Researcher: What is the target?

Modeller: A Fur family peroxide stress response transcriptional regulator from Treponema, possibly just one domain. The site spans its N-terminal helix, a second helix and neighbouring loops. Every structure and verdict here is computed, with no experiment behind it.

Researcher: The target sequence is MQNRNSAQKTLIMNIMEGNKTHPTADEIYDQARKADPHISRGTVYRNLNLLVENGILLRVSVPDAADHFDSTLKEHFHFHCRRCHKVLDVPDVCPSEVMAVESKMEEAGFKSLSHTIVFEGFCPDCSKEI

The starting minibinder, our first working design, is NELDELFAKVSKEQQKELRAMMKELTRLVREFIKKKGLTKNSINFKNIARDFKADLKEKFRKKIKKVLKDEDDQYDFLFILFEKADDIFEQA

Predicted starting complex, target first:
């Protein structure tokens, strides 16, 4: 009987649906154990990996930092703030600059199958303190 | 077999609705691949497939909630639909 596994996936998805904070796996674990005190960190990581592999969640890879997770699947870009360490959605912009890079790669014989774009710097709030 | 486990828990009318959703999903993915001329070597194949799966998630989440009341069952079936979509994209 695998009802516990389904409930653990549902709990993670309920934490993630509509969540714009882009939490790390540890932040998701901290929230999940409030509802299920017996859930292990390993269980949370395994379910996050399965949900990412299936395409229900996105992994936002941040260089030299923990991965963040996102339930918004439509293509958009992310920004990692080096001061507060939040991952934010970049405002809606046309991805025309990515298309220009892809055109140059095609000219050189590359066939780009996928891309992931995460900007890094200082978010609006942290930029006010500079 | 995850489908078999889910079908054992639901009524025959619910089974009929779920099978209809699987058939509709299959049609939508195949039509999308054909319309785009998509192959697994196409530029941005993975991002294009992901964007379409986002549309599928939005569409089928609403349909699933009308048929299945248990949240665990809702996500289990969405997972099954996404596996089916991925299988079809792999054949592109």
């Amino acid at each position: 009987m695998q009802n516990r596994n389904s409930a653990q996936k549902t709990l993670i998805m309920n934490i993630m649906e509509g969540n714009k904070t882009h939490p790390t796996a540890d932040e998701i674990y901290d929230q999940a154990r409030k509802a299920d005190p017996h859930i292990s960190r390993g269980t949370v990581y395994r379910n996050l990996n399965l949900l990412v592999e299936n395409g229900i969640l996105l992994r936002v890879s941040v260089p030299d930092a923990a991965d963040h997770f996102d339930s918004t699947l439509k293509e958009h870009f992310h920004f990692h703030c080096r001061r507060c360490h939040k991952v934010l959605d970049v405002p809606d912009v046309c991805p025309s600059e990515v298309m220009a890079v892809e055109s140059k790669m095609e000219e050189a014989g590359f066939k780009s199958l996928s891309h992931t774009i995460v900007f890094e710097g200082f978010c609006p709030d942290c930029s006010k303190e500079i | 077999n995850e489908l078999d486990e889910l079908f054992a828990k639901v009524s025959k009318e619910q089974q009929k609705e779920l099978r209809a959703m699987m058939k509709e999903l299959t049609r939508l993915v195949r039509e999308f691949i054909k319309k785009k001329g998509l192959t697994k070597n196409s530029i941005n194949f993975k991002n294009i497939a992901r964007d379409f799966k986002a549309d599928l998630k939005e569409k089928f989440r609403k349909k699933i909630k009308k048929v299945l009341k248990d949240e665990d069952d809702q996500y289990d079936f969405l997972f099954i639909l996404f596996e089916k979509a991925d299988d079809i994209f792999e054949q592109a």

If A54M goes into the binder, is the complex predicted to be more or less stable?

Modeller: Much less stable. Binder Ala54, in helix 3, rests against target Leu73 and Lys74. With methionine, no reliable complex emerges, which suggests there is little room here.

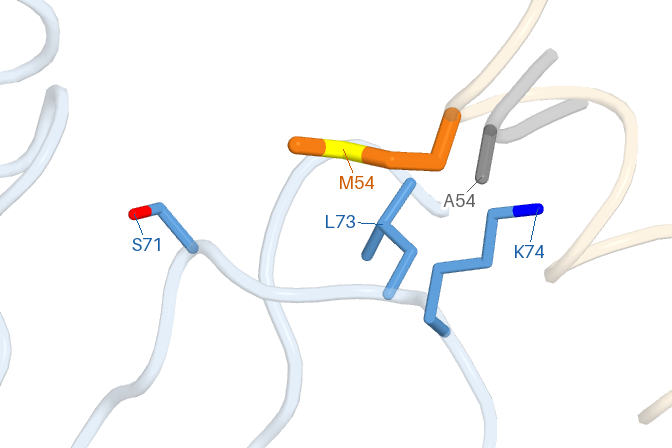
A54M near target Leu73 and Lys74, with the old side chain gray, the new one orange and target residues blue. These views use one predicted model apiece and draw its polar contacts as dashes; the text goes by what most predictions agree on, which may be fewer bonds.

Researcher: Does K46I improve or worsen predicted binding?

Modeller: Neither, so Lys46 stays. This helix 3 residue hydrogen-bonds to target Leu113, backbone to backbone, and touches Ser114. Isoleucine keeps both and adds packing on Leu113. A main-chain bond plausibly tolerates either side chain.

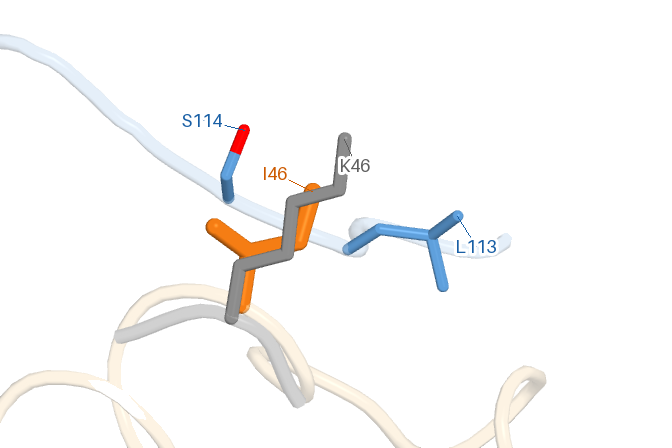
K46I beside target Leu113 and Ser114.

Researcher: What is the predicted effect of K46L with D51R?

Modeller: Negative, strongly. Binder Asp51, in helix 3, bonds to target Glu75's backbone despite their like charges. Arginine might seem complementary, but the variant has no dependable placement, and I can't separate its effect from leucine's beside target Leu113.

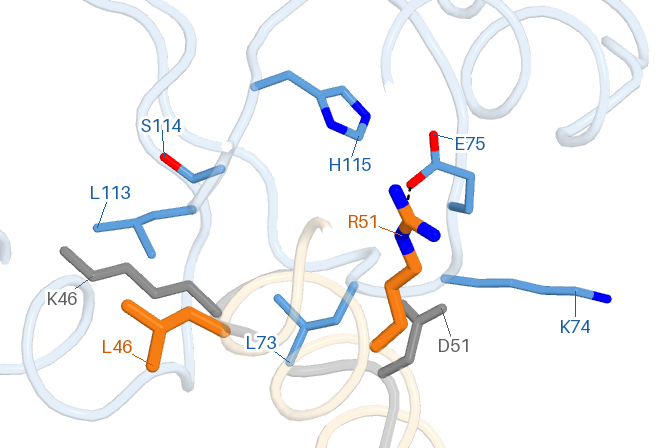
K46L and D51R near target Leu113, Ser114 and Glu75.

Researcher: Is K53I expected to bind worse than the working design?

Modeller: Yes, worse. Binder Lys53, in helix 3, donates a hydrogen bond to target Asn54's backbone. Isoleucine's side chain cannot, which may contribute, though its placement is too uncertain to tell.

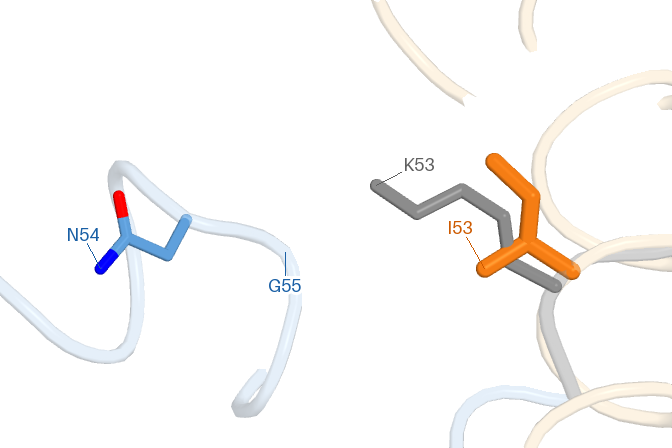
K53I near target Asn54 and Gly55.

Researcher: Should the binder bind better or worse after D51T, D55K and F79Y?

Modeller: Far worse, by prediction, with no convincing complex. Besides altering the Glu75 contact, this reverses binder Asp55's charge opposite target Lys74, its salt-bridge partner. It also adds a hydroxyl to Phe79, in helix 4, which lies against target Asn54 and Ile56. Repulsion is plausible, but no mutation is isolated.

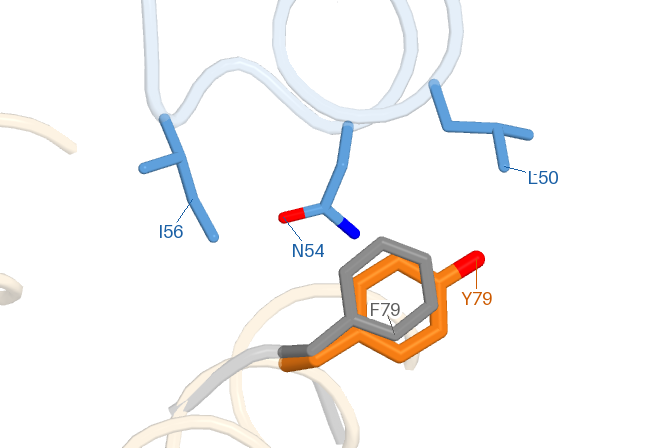
F79Y laid onto the earlier design's pose, near target Leu50, Asn54 and Ile56.

Researcher: With F45Y and F79Y, is the modelled complex more or less stable?

Modeller: Less stable, and its arrangement is uncertain. Binder Phe45, in helix 3, pairs its backbone with target Leu113. Either new hydroxyl could be costly to bury. The working design is still the starting one.

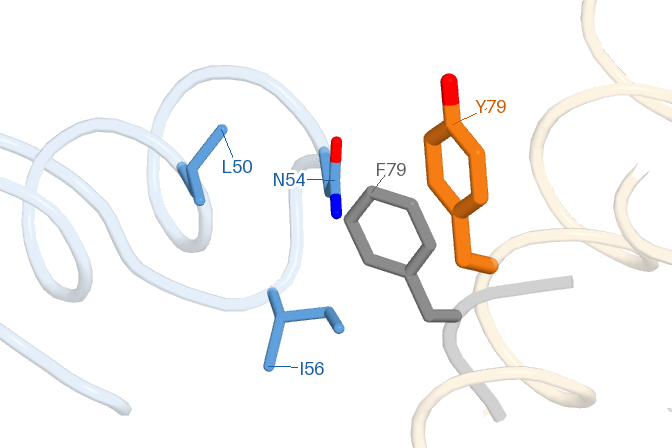
F79Y near target Leu50, Asn54 and Ile56.

Researcher: Can you tell me whether R61Q improves or worsens binding?

Modeller: It greatly improves predicted binding and becomes the working design. Binder Arg61, in helix 3, only grazes target Glu17, whereas glutamine hydrogen-bonds to it. The shorter amide apparently fits better than the opposite charge does. Binder Asp70 and Asp72 also gain contacts with target Gln2.

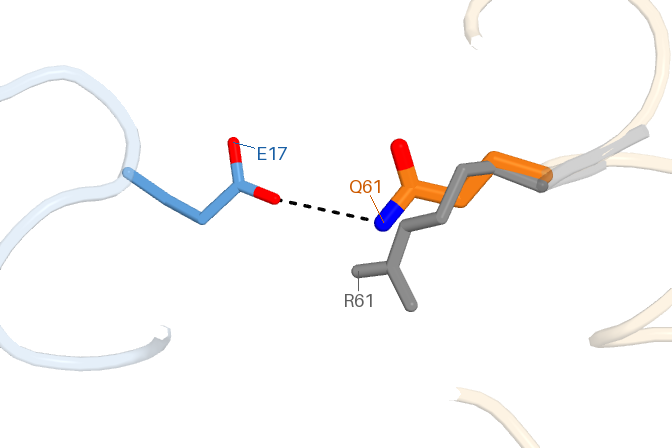
R61Q beside target Glu17.

Researcher: What is I43L's predicted effect?

Modeller: Neutral, so Ile43 stays. This binder loop residue lies on target Glu106, and leucine also reaches Glu102 and Ser112. Binder Asp70 loses its bond to target Gln2, perhaps offsetting the gain.

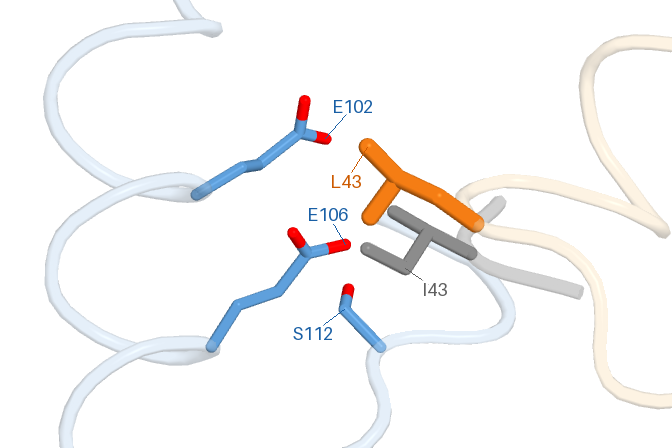
I43L among target Glu102, Glu106 and Ser112.

Researcher: Is the variant with R50Q and D51N predicted to be worse than the working design?

Modeller: No, it is better, and both carry forward. In helix 3, Gln50 gives up arginine's salt bridge to target Glu75 and its bond to Leu73's backbone, bonding to Gly55's backbone while still touching Leu58. Asn51 keeps the bond to Glu75's backbone without the like charge. That relief may help, but the credit belongs to the pair.

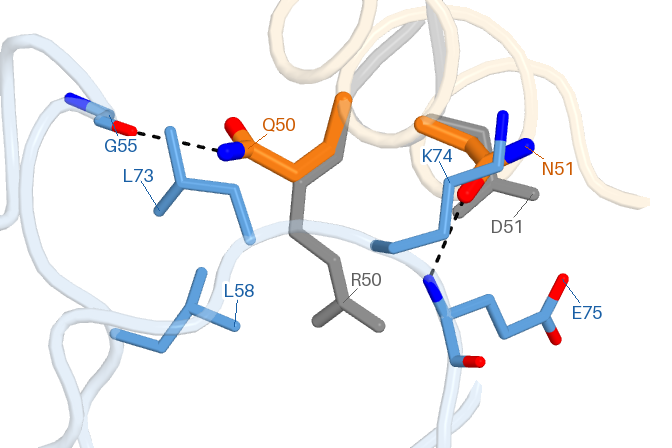
R50Q and D51N near target Gly55, Leu58, Leu73 and Glu75.

Researcher: Would binding be better or worse after K9R, D73N and D86N?

Modeller: Predicted better, and all three join the working design. In helix 4, Asp86 only brushes target Glu53 and Asn54, while Asn86 bonds to Asn54's backbone, as an amide donor can. Binder position 9, in helix 1, skims the target's N-terminus either way, and position 73, in helix 4, makes no lasting contact. Asn86 is the tempting explanation, but isn't tested alone. Binder Lys53 loses its bond to Asn54, so that bond seems dispensable here.

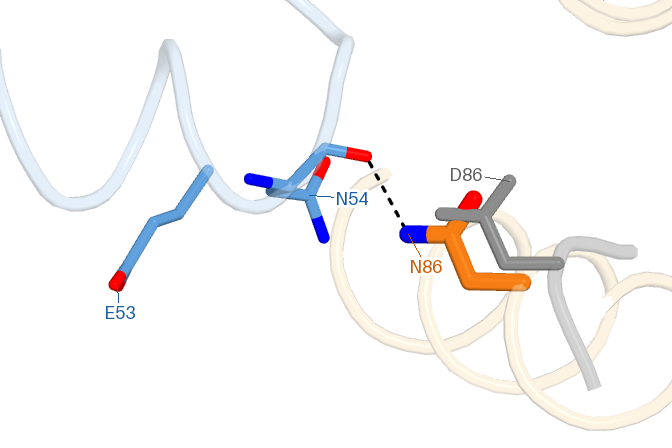
D86N near target Glu53 and Asn54.

Researcher: Does I43F make the computed complex more or less stable?

Modeller: About equally stable, so it isn't kept. Binder Ile43 now touches target Lys111, while phenylalanine spreads across Glu102, Met105, Glu106 and Ser112. As with leucine, wider contact brings no clear benefit.

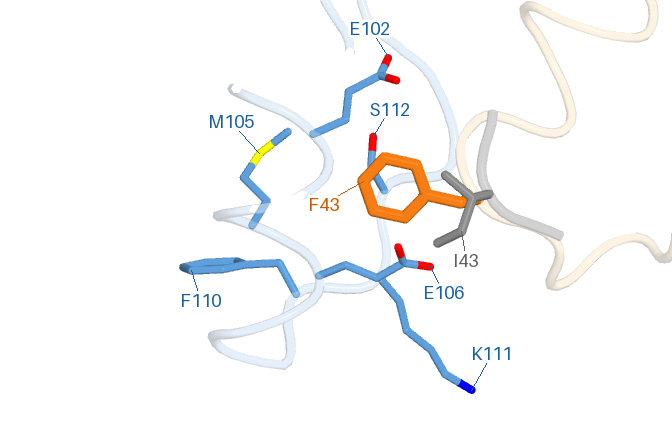
I43F near target Glu102, Met105, Glu106 and Ser112.

Researcher: Is D72S expected to improve or worsen binding?

Modeller: It looks neutral, and Asp72 stays. In helix 4, it touches target Gln2 and Ser6 and hydrogen-bonds to Thr10. Serine loses Ser6 but bonds to both Gln2 and Thr10, so a small polar group seems sufficient.

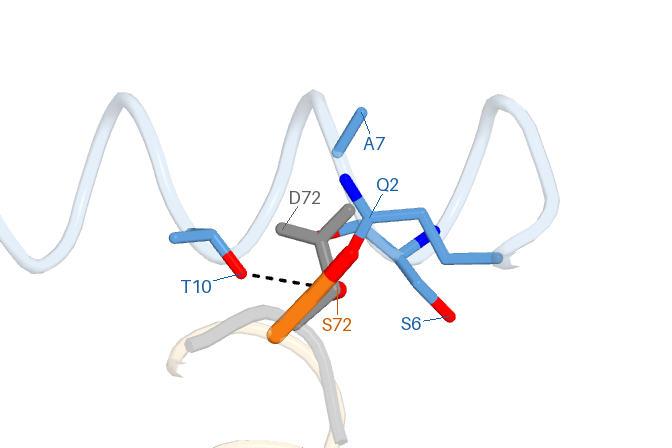
D72S beside target Gln2, Ser6 and Thr10.

Researcher: And the predicted effect of S42T?

Modeller: Neutral, and Ser42 remains. Either residue in this binder loop scarcely reaches target Ser112 and Leu113, so an extra methyl probably has little to engage.

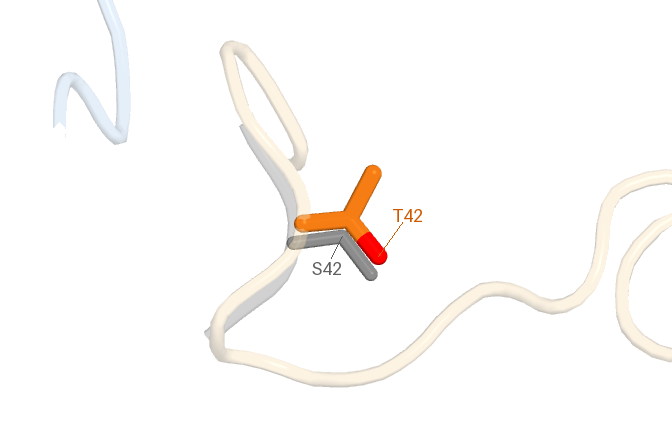
S42T, with no target residue close enough to draw.

Researcher: Is K57I a worse binder than the working design?

Modeller: Yes, by prediction, so Lys57 stays. From helix 3, it rests on target Leu73 and forms a salt bridge with Glu17. Isoleucine keeps only the packing, suggesting that the charge matters.

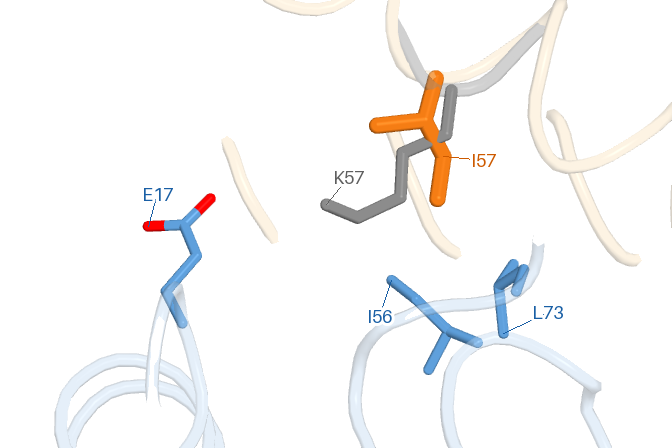
K57I near target Glu17 and Leu73.

Researcher: Would the binder do better or worse with N51R and N86T?

Modeller: Much worse in the predictions, so neither is kept. Thr86 still bonds to target Asn54's backbone. Arg51 trades the bond to target Glu75's backbone for a salt bridge, and binder Asp55 loses its bridge to Lys74. Arginine may disturb this patch, though it is never tested alone.

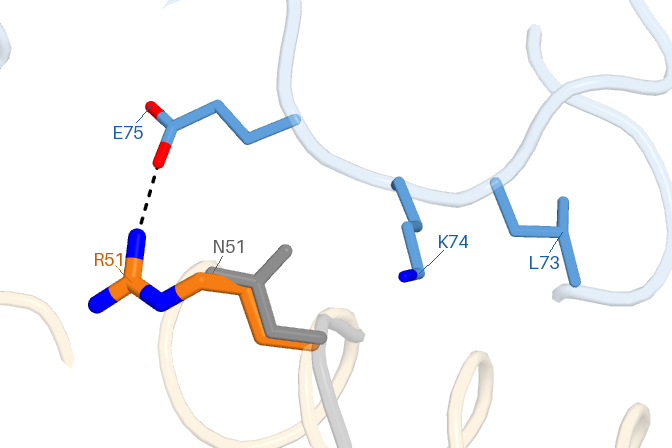
N51R near target Leu73, Lys74 and Glu75.

Researcher: With N41D, is the predicted complex more or less stable?

Modeller: About equally stable, so Asn41 stays. Both versions of this binder loop residue sit at the fringe of target Leu113, where added charge apparently matters little.

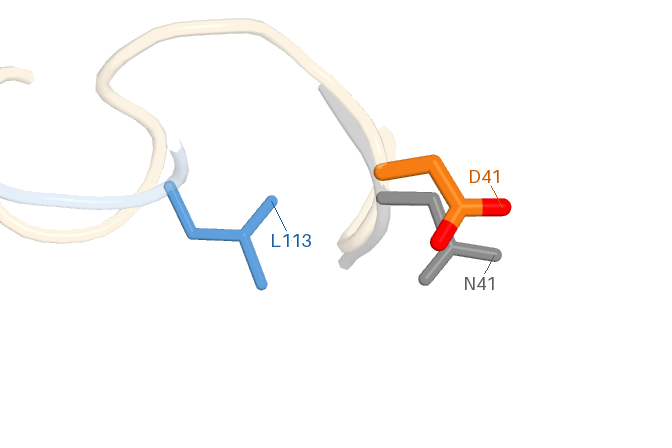
N41D near target Leu113.

Researcher: Which design comes out best overall?

Modeller: The one carrying K9R, R50Q, D51N, R61Q, D73N and D86N. Its interface is confidently modelled, and its predicted binding is far better than at the start.

Its sequence is NELDELFARVSKEQQKELRAMMKELTRLVREFIKKKGLTKNSINFKNIAQNFKADLKEKFQKKIKKVLKDEDNQYDFLFILFEKANDIFEQA

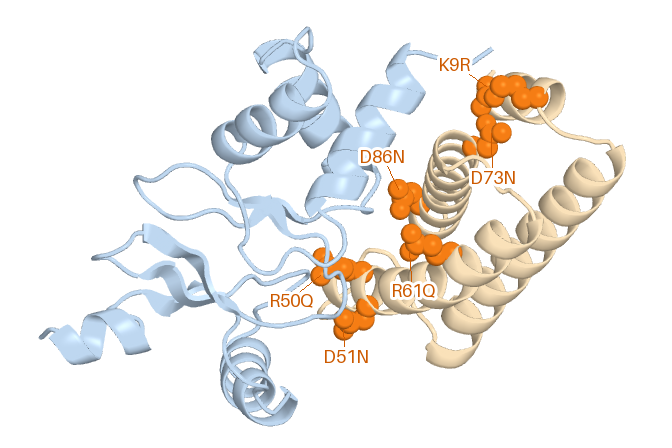
The final complex, with the target pale blue, the binder pale orange and changed side chains as orange spheres.

Researcher: What does this target want from a binder?

Modeller: The predictions favor a helix 3 with small Ala54 against target Leu73 and Lys74, Asp55 paired with Lys74, and Lys57 and Gln61 meeting Glu17. They favor neutral amides at binder positions 50 and 51, facing the target's Leu73 to Glu75 loop, and probably at 86, facing Asn54.

Binder residues 44 to 47 hold target Ser112 to His115, largely through backbone bonds. In helix 4, Glu71, Asp72, Tyr75 and Asp76 meet the target's first helix, while Phe79 and Phe82 cover the patch around its Asn54.

The predictions argue against bulk at binder position 54 and isoleucine at 53 or 57. Less certainly, since they appear only in combinations, they disfavor arginine at 51, lysine at 55 and tyrosine at 45 or 79. The mutations tried in the binder's 41 to 43 loop offer no predicted gain.